# How a nanobody meets the helix and strands of a BolA protein

The starting design is a 116-residue nanobody (VHH) modelled against a BolA family transcriptional regulator from Alphaproteobacteria. Its three CDR loops gather around one target helix, and CDR3 also reaches the neighbouring strand.

Target sequence: MGKIAAAIKEKLTIAFNPSQLEVRDESHKHAGHAGHAAHAAEHGSSGESHFHVIIRSEKFDGLSRLAKHRAVMEVLDEEMKLIHAFSLDADC

Starting nanobody: QLQLVESGGGLVQAGGSMRLSCAASGSISGYIMGWHRQAPGKQRELVAAIDDVNTMYDDSVKGRFTISRDNTKNTVYLQMNSLKVEDTAVYYCARDGKGPFTFDYWGQGTQVTVSS

The two are predicted to dock like this:
Amino acid sequence: MGKIAAAIKEKLTIAFNPSQLEVRDESHKHAGHAGHAAHAAEHGSSGESHFHVIIRSEKFDGLSRLAKHRAVMEVLDEEMKLIHAFSLDADC
Amino acid sequence: QLQLVESGGGLVQAGGSMRLSCAASGSISGYIMGWHRQAPGKQRELVAAIDDVNTMYDDSVKGRFTISRDNTKNTVYLQMNSLKVEDTAVYYCARDGKGPFTFDYWGQGTQVTVSS
């Protein structure tokens, strides 16, 4: 698990005390071959660029889909600046 | 096939205002609509999103941009005030798929250029 993935998991665990939390690094779907890593280094320095998160928490009860997303994004403000793409499956 | 067509972009001086529109070919009721932007050499980023009752904004535009929707016209708007050179980008309208929070449908984009 890379540093960004670890930070996401830690922050979401503390903020939401989830019953289910999965942090999936999907960077391999968008990365070039290893032989071109030098040209991509300026844009994806950590190698962790694309994430999908599944989170279940009672703290989402009563929130709309957008409000659940907003609550997660507010917790992950710093991490969102470091990655290229983020998708979220958040529910109770 | 859902189509999203952006309009309203162009050239504006810093400090100015501009309103973008996004016309959808089908219903947007019950969906999350979003405006994203992509500056040269940067990744596409979410600027604002709206469902039927809630809004969400990137911190860099909060207080300056307002997203709104008209479900009877299947249209989404982005009012941009106090524009900065850093707001220069291609702006894209998007609609989610009602599953995980991801945007599955995209417009072609409209250029916004903010001159100093």
């Amino acid at each position: 698990m890379g540093k960004i993935a670890a930070a996401i998991k830690e922050k979401l665990t503390i903020a939401f005390n989830p019953s289910q939390l999965e942090v999936r690094d999907e960077s391999h779907k968008h990365a070039g071959h290893a032989g071109h890593a030098a040209h991509a280094a300026e844009h994806g320095s950590s190698g962790e660029s694309h994430f999908h998160v599944i989170i279940r928490s009672e703290k989402f009860d009563g929130l709309s889909r957008l409000a659940k997303h907003r609550a997660v994004m507010e917790v992950l403000d710093e991490e969102m600046k470091l990655i290229h793409a983020f998708s979220l499956d958040a529910d109770c | 096939q859902l189509q999203l067509v952006e309009s309203g972009g162009g050239l504006v001086q810093a400090g100015g205002s501009m309103r973008l529109s996004c016309a959808a070919s089908g219903s947007i009721s019950g969906y999350i609509m979003g405006w994203h932007r992509q500056a040269p050499g940067k990744q596409r980023e979410l600027v604002a999103a709206i469902d039927d009752v809630n809004t969400m904004y990137d911190d860099s535009v909060k207080g300056r941009f307002t997203i709104s929707r008209d479900n009877t016209k299947n249209t989404v708007y982005l009012q941009m005030n106090s524009l900065k050179v850093e707001d220069t980008a291609v702006y894209y309208c998007a609609r989610d798929g009602k599953g995980p929070f991801t945007f599955d449908y995209w417009g072609q984009g409209t250029q916004v250029t903010v001159s100093s």

Numbering runs sequentially along each chain, with no antibody scheme. In CDR1, Ile32 rests against target Arg65 and Leu66. In CDR2, Asp51 and Asn54 hydrogen-bond to target Ser64, just before the helix, while Met56 lies along the helix itself. In CDR3, Asp96 forms a salt bridge with target Arg65, and Phe101 sits on target Leu66 and His69 while its backbone pairs with that of target Leu88.

Every effect below comes from comparing how predicted complexes score at the interface, so both structures and outcomes are computed rather than measured.

## The loops around target Arg65

Trial 1 makes N54D/G99Y, and predicted affinity increases greatly over the start. Binder Gly99 only grazes target Arg65, whereas Tyr99 spreads across target His52, Ser87, Leu88 and Asp89. Binder Asp54 keeps the hydrogen bond to target Ser64 and adds contact with Leu66. The backbones of binder Gly97 and Lys98 now bond to target Arg65, although binder Ala49 and Met56 lose some helix contact. Covering the strands with a broad ring is the likeliest source of the gain, but neither replacement is tested alone. Both enter the running best.

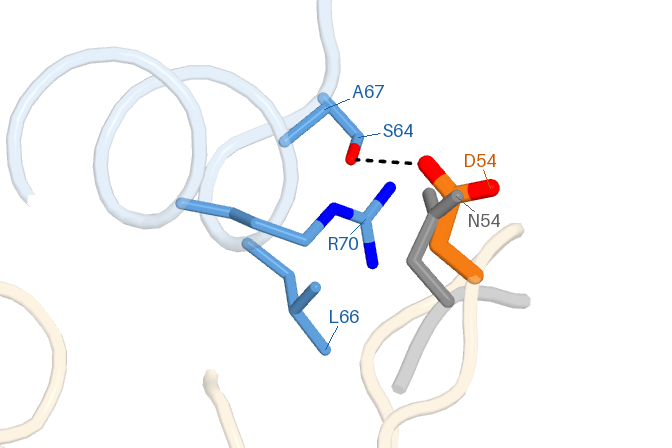
N54D is shown beside target Ser64, Leu66, Ala67 and Arg70, with the old side chain gray, the new one orange and target residues blue. These views use one predicted model apiece and draw its polar contacts as dashes; the text goes by what most predictions agree on, which may be fewer bonds.

Trial 2, G30P/G97I, is far inferior to the running best by the score. Binder Gly30 previously brushes target Arg65, and Gly97 bonds to it through the backbone. The variant has no reliable placement, so its contacts cannot be read. Proline and isoleucine both restrict the backbone, which may exclude loop shapes that glycine allows.

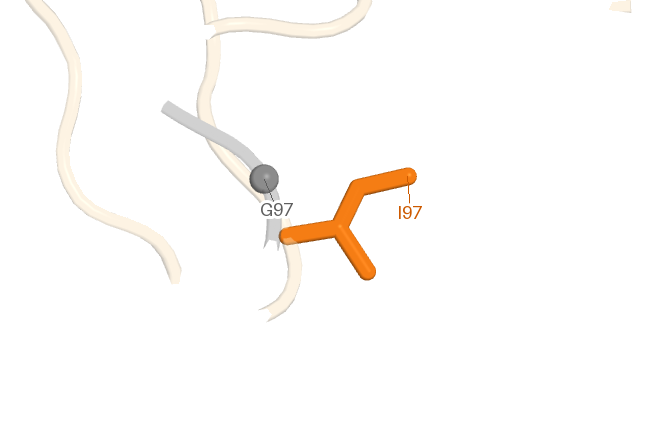
G97I is shown in close-up, with no target residue near enough to draw.

Trial 3 tries I32W/G97A and heavily underperforms in silico. Binder Ile32 normally fits against target Arg65 and Leu66, but here the docking becomes uncertain. Tryptophan may be too large for that spot, or even a methyl group at binder position 97 may disturb the backbone bond to target Arg65.

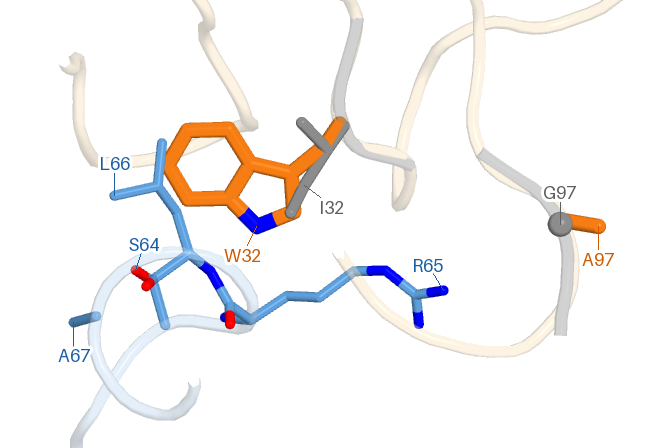
I32W/G97A is laid onto the earlier pose beside target Ser64, Arg65, Leu66 and Ala67.

## The CDR3 tip and the target strands

With A49M/Y99F/F101W in trial 4, predicted affinity decreases sharply. Binder Ala49 and Phe101 both lie by target Leu66, so enlarging them together could crowd the helix. Binder Tyr99 also loses its hydroxyl over the strands. No dependable complex emerges to separate these possibilities.

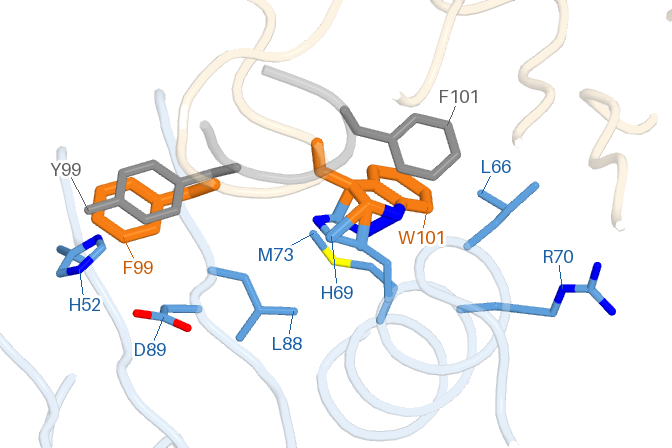
F101W and Y99F appear with target residues including His52, Leu66, His69 and Leu88.

Trial 5 pairs S29I/Y99R, and the result is much inferior by the score. Binder Ser29 has no lasting target contact, while Tyr99 covers the strands. Arginine could in principle pair with target Asp89, but the variant is not placed with confidence. A flexible, charged chain may be a poor substitute for the ring.

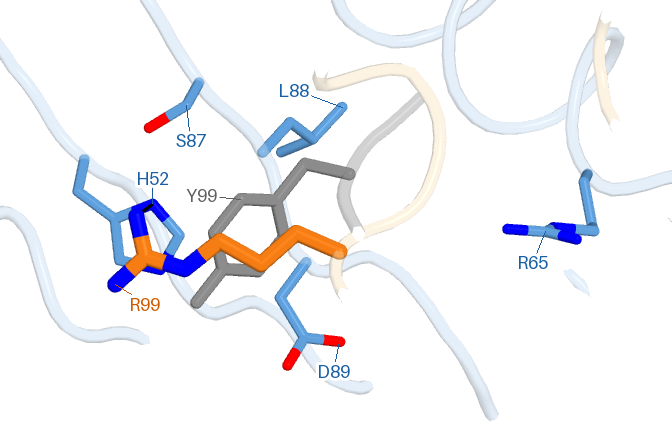
Y99R appears with target His52, Arg65, Ser87, Leu88 and Asp89.

Trial 6, G30I/Y99F, underperforms by a wide margin in silico, and its binding geometry is unresolved. Phenylalanine preserves the ring that lies on the target strands, so the tyrosine hydroxyl may matter. However, a branched side chain at binder position 30, close to target Arg65, could equally be responsible.

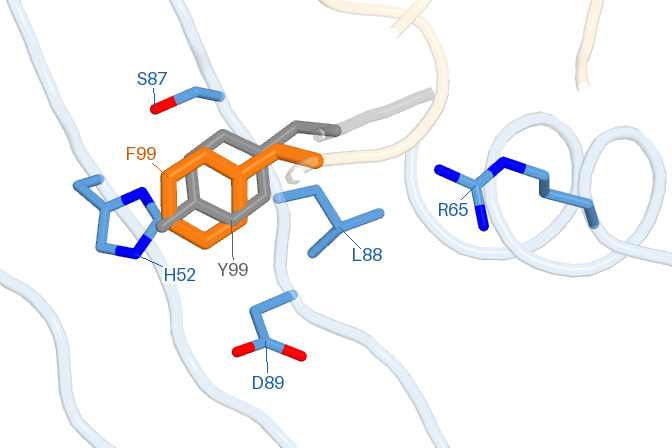
Y99F is drawn among target His52, Arg65, Ser87, Leu88 and Asp89.

In trial 7, K98Q/P100W brings a large decrease in predicted affinity. In the running best, binder Lys98 offers its backbone to target Arg65, and Pro100 nestles against target Arg65 and His69. The variant has no trustworthy pose. Exchanging a compact, rigid proline for tryptophan plausibly reshapes the turn.

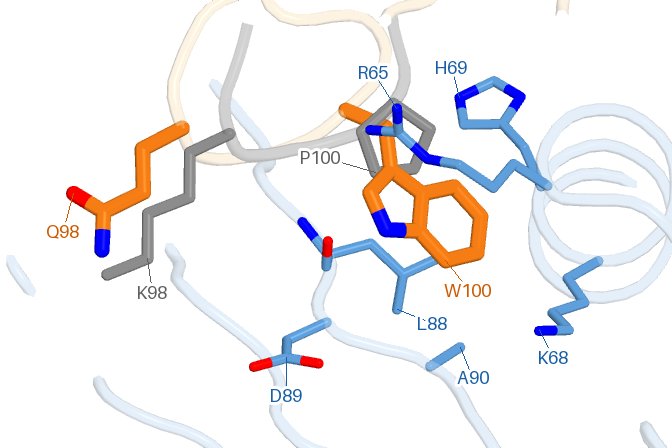
P100W and K98Q are shown near target residues including Arg65, Lys68, His69 and Asp89.

Trial 8 introduces V53Q/Y99Q/F101S and is far inferior by the score. Binder Gln53 gains contact with target Ser64, but Gln99 only skims target Asp89. Binder Ser101 hydrogen-bonds to target Arg65 where phenylalanine had covered target Leu66 and His69, and binder Gly97 and Pro100 lose their hold on the helix. New hydrogen bonds elsewhere apparently cannot make up for the lost aromatic packing.

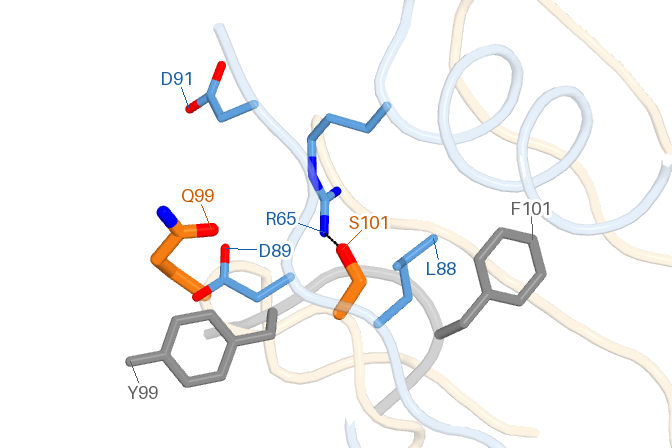
Y99Q/F101S is shown with target Arg65, Leu88, Asp89 and Asp91, the old binder overlaid on the new pose.

## CDR2 and the flanks of CDR3

Predicted affinity decreases steeply with G30Q/D51E/T102A in trial 9. Binder Gly30 and Thr102 make only glancing contacts, but Asp51 bonds to target Ser64 and to the backbone of target Arg65 and Leu66. A short carboxylate suits the exposed amide groups at the start of a helix, and glutamate may overshoot them. Without a reliable pose, that remains an inference.

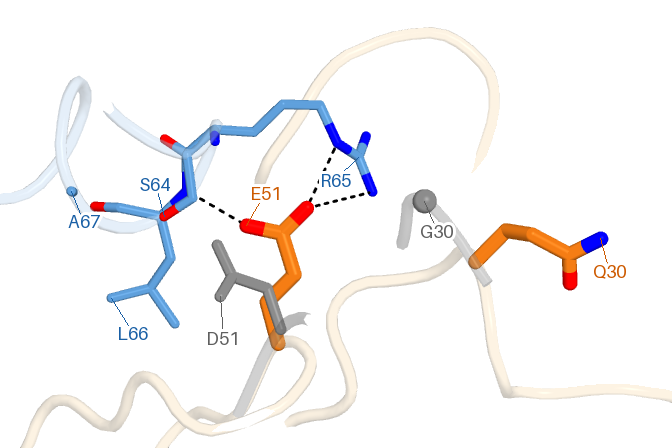
D51E and G30Q appear beside target Ser64, Arg65, Leu66 and Ala67.

Trial 10, G97T/P100Y, strongly underperforms in silico. Binder Thr97 loses the backbone bond to target Arg65. Binder Tyr100 leaves proline's place on the helix for target His52 and Asp89, which binder Tyr99 in turn gives up. The new ring seems to compete with its neighbour for the same surface.

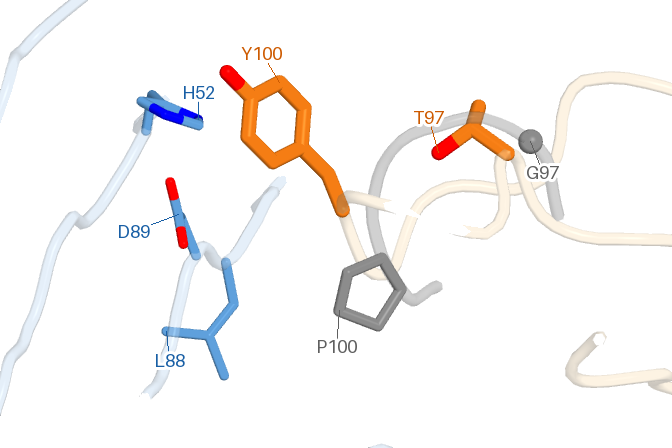
P100Y and G97T are drawn with target His52, Leu88 and Asp89, the old binder overlaid on the new pose.

Trial 11 makes T55D/T102L and is superior by the score. Binder Leu102 settles against target Ser87, which threonine hardly reaches, and binder Val53 now meets target Ser64. Binder Asp55 loses the backbone bond to target Arg70 but stays nearby. Either the added packing or a negative charge near that arginine could help. Both replacements are carried forward.

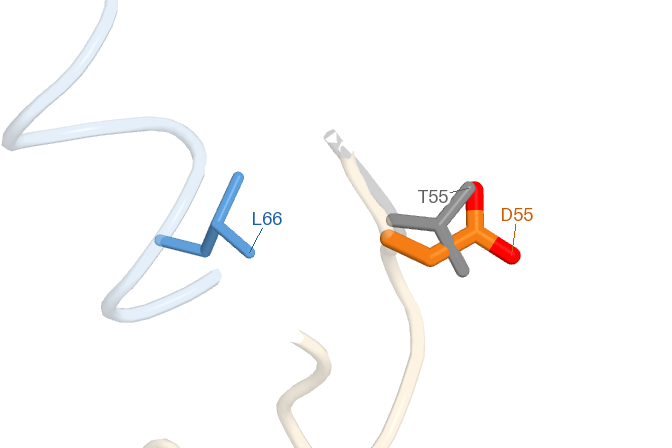
T55D is shown next to target Leu66.

Trial 12 combines Y31I/V53E/D96P, and predicted affinity decreases greatly. Proline cannot make the salt bridge from binder Asp96 to target Arg65 and may also distort CDR3. The other replacements alter binder Val53's contact with target Ser64 and Tyr31's faint one with target Arg65. The lost charge pair is a reasonable suspect, though the complex is too uncertain to confirm it.

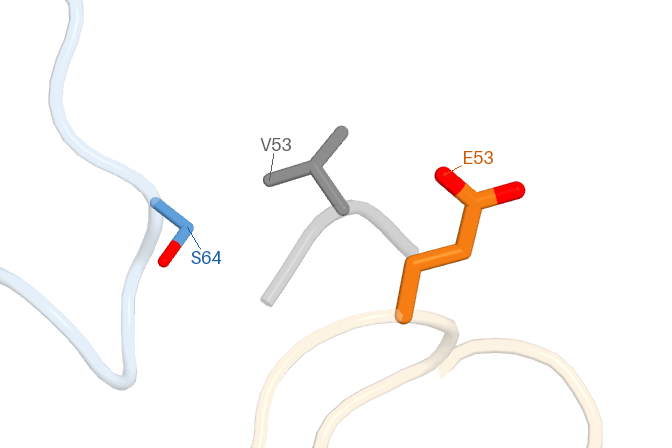
V53E is shown next to target Ser64.

K98Q/P100N, in trial 13, is much inferior by the score. Binder Gln98 loses the backbone bond to target Arg65, and Asn100 retains little of proline's helix contact. Binder Tyr99 also leaves target His52, and Asp51 loses its bond to the target Arg65 backbone. Despite a new salt bridge from binder Asp54 to target Arg70, the interface appears to loosen, perhaps because proline no longer braces the turn.

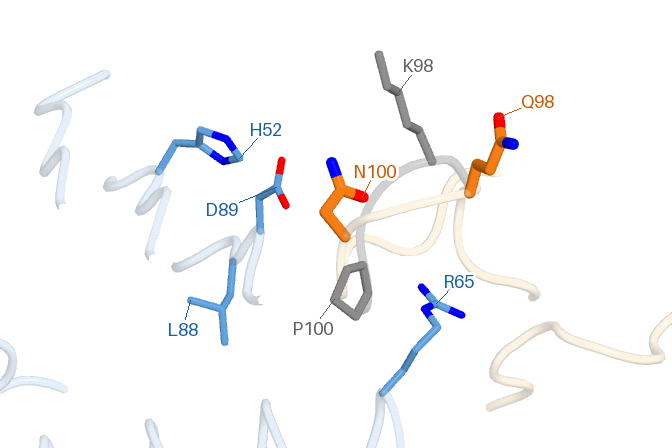
P100N and K98Q appear with target His52, Arg65, Leu88 and Asp89, the old binder overlaid on the new pose.

Trial 14 tests A49F/Y99T, which underperforms severely in silico and finds no convincing position on the target. Threonine is probably too short to span target His52, Ser87 and Asp89 as tyrosine does. Phenylalanine may also crowd the space between binder position 49 and target Leu66.

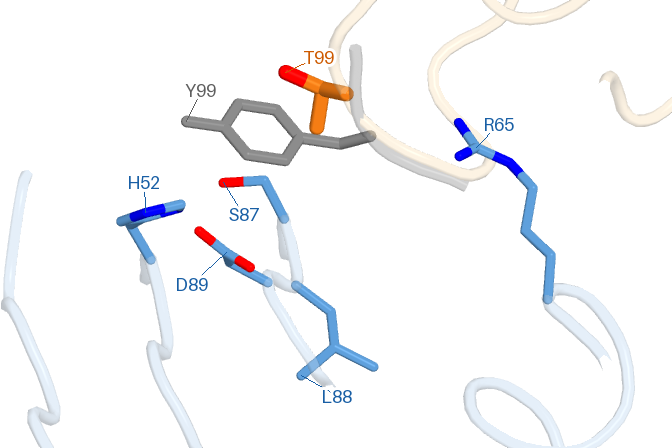
Y99T is laid onto the earlier pose near target His52, Arg65, Ser87, Leu88 and Asp89.

With I50V/D54N/L102N in trial 15, predicted affinity increases. Binder Val50, like isoleucine, only brushes target Leu66. Binder Asn54 keeps the bond to target Ser64 but drops the contact with Leu66, and binder Asn102 touches target Ser87 more lightly than leucine does. These contacts do not explain the gain. All three replacements join the running best, returning position 54 to its starting residue.

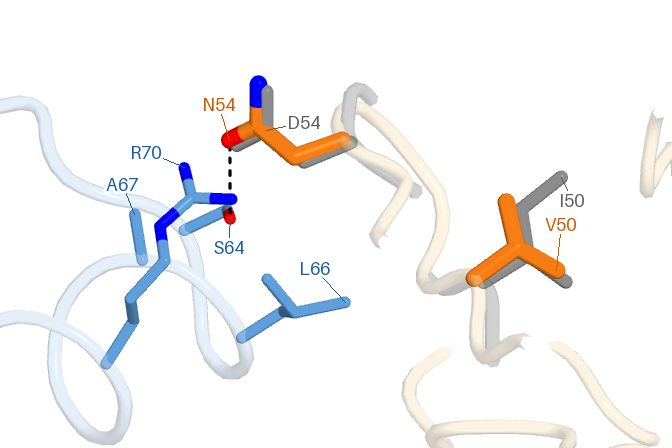
D54N and I50V are drawn with target Ser64, Leu66, Ala67 and Arg70.

## The helix face at target Leu66 and His69

Trial 16, D51F/P100Q/F101L, is far inferior by the score. It removes the binder carboxylate that caps the helix and changes both CDR3 residues resting on target His69. Any of these could be costly, and the predicted arrangement is too doubtful to tell them apart.

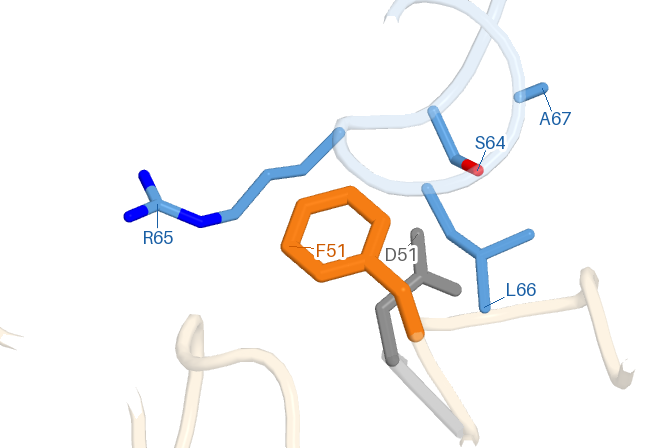
D51F is laid onto the earlier pose beside target Ser64, Arg65, Leu66 and Ala67.

Trial 17 makes N54D/D55T/P100R, with a large decrease in predicted affinity. Binder position 54 keeps its bond to target Ser64, and position 55 bonds through its backbone to target Arg70 both before and after. Binder Arg100 turns from the helix to target His52, while Tyr99 loses that histidine and Gly97 loses target Arg65. Since Asp54 and Thr55 both occur in an earlier running best, suspicion falls mainly on P100R.

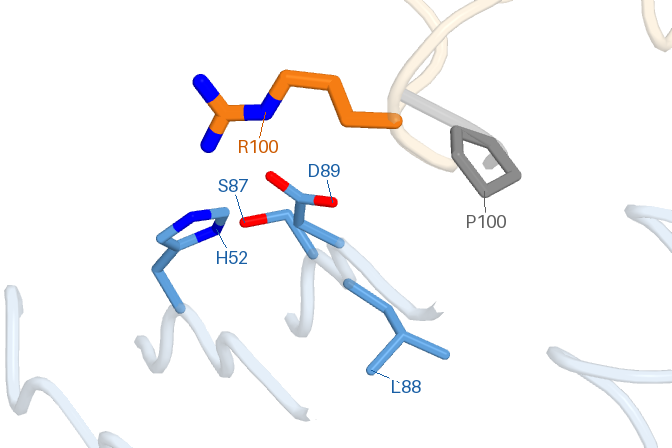
P100R appears with target His52, Ser87, Leu88 and Asp89, the old binder overlaid on the new pose.

In trial 18, I32W/F101N greatly underperforms in silico. Binder Ile32 and Phe101 both provide hydrophobic cover for target Leu66. Making one bulkier and the other small and polar probably spoils that fit, although no reliable pose shows how.

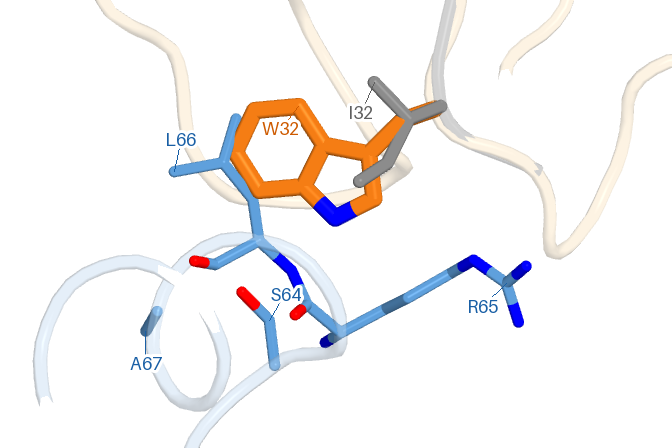
I32W is laid onto the earlier pose near target Ser64, Arg65, Leu66 and Ala67.

Trial 19, Y99K/F101H, proves much inferior by the score. Binder Lys99 forms a salt bridge with target Asp89, but approaches the like-charged target Arg56 and no longer covers His52 or Ser87. Binder His101 keeps target His69 and gains a backbone bond to Leu88 while losing Leu66. Binder Gly97 and Pro100 also lose their helix contacts. As in trial 8, new polar bonds seem a poor trade for the original packing.

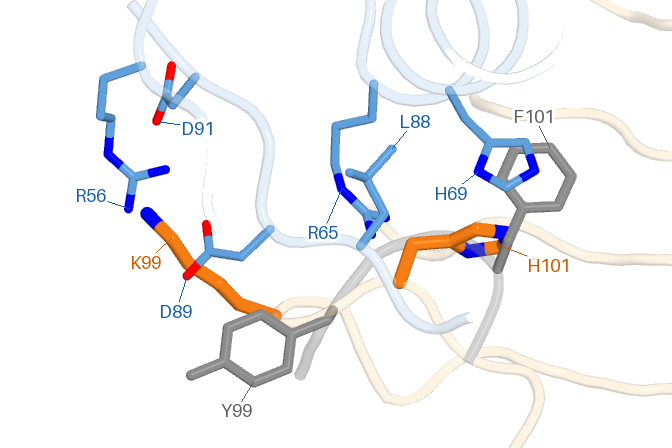
Y99K/F101H is shown with target residues including Arg56, His69, Leu88 and Asp89, the old binder overlaid on the new pose.

## The interface as a whole

The overall best is the trial 15 design, far superior to the start by the score and with a confidently predicted interface. It differs from the start by I50V/T55D/G99Y/T102N.

Final nanobody: QLQLVESGGGLVQAGGSMRLSCAASGSISGYIMGWHRQAPGKQRELVAAVDDVNDMYDDSVKGRFTISRDNTKNTVYLQMNSLKVEDTAVYYCARDGKYPFNFDYWGQGTQVTVSS

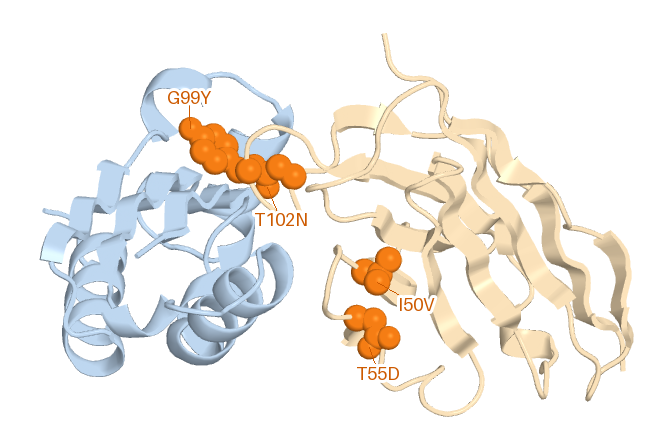
The whole final complex has the target in pale blue and the binder in pale orange, with side chains that differ from the start as orange spheres.

Because replacements always come in groups, the preferences of single positions are inferred. The predictions favor a binder that holds the start of the helix with short polar side chains: Asp51 at target Ser64 and the adjoining backbone, Asn or Asp at position 54, and Asp96 opposite target Arg65. They favor hydrophobic cover of target Leu66 by binder Ile32, Met56 and Phe101, with the last also reaching target His69. Across the strands they favor Tyr99, in a loop where Gly97 and Lys98 offer their backbones to target Arg65 and Pro100 holds the turn against the helix.

Binder positions 50, 54, 55 and 102 leave room for variation. The predictions argue against extra bulk at binder positions 30, 32, 49 and 97, against replacing Asp51, Asp96 or Pro100, and against trading the rings of Tyr99 and Phe101 for more polar or charged side chains, even when those make a new hydrogen bond or salt bridge.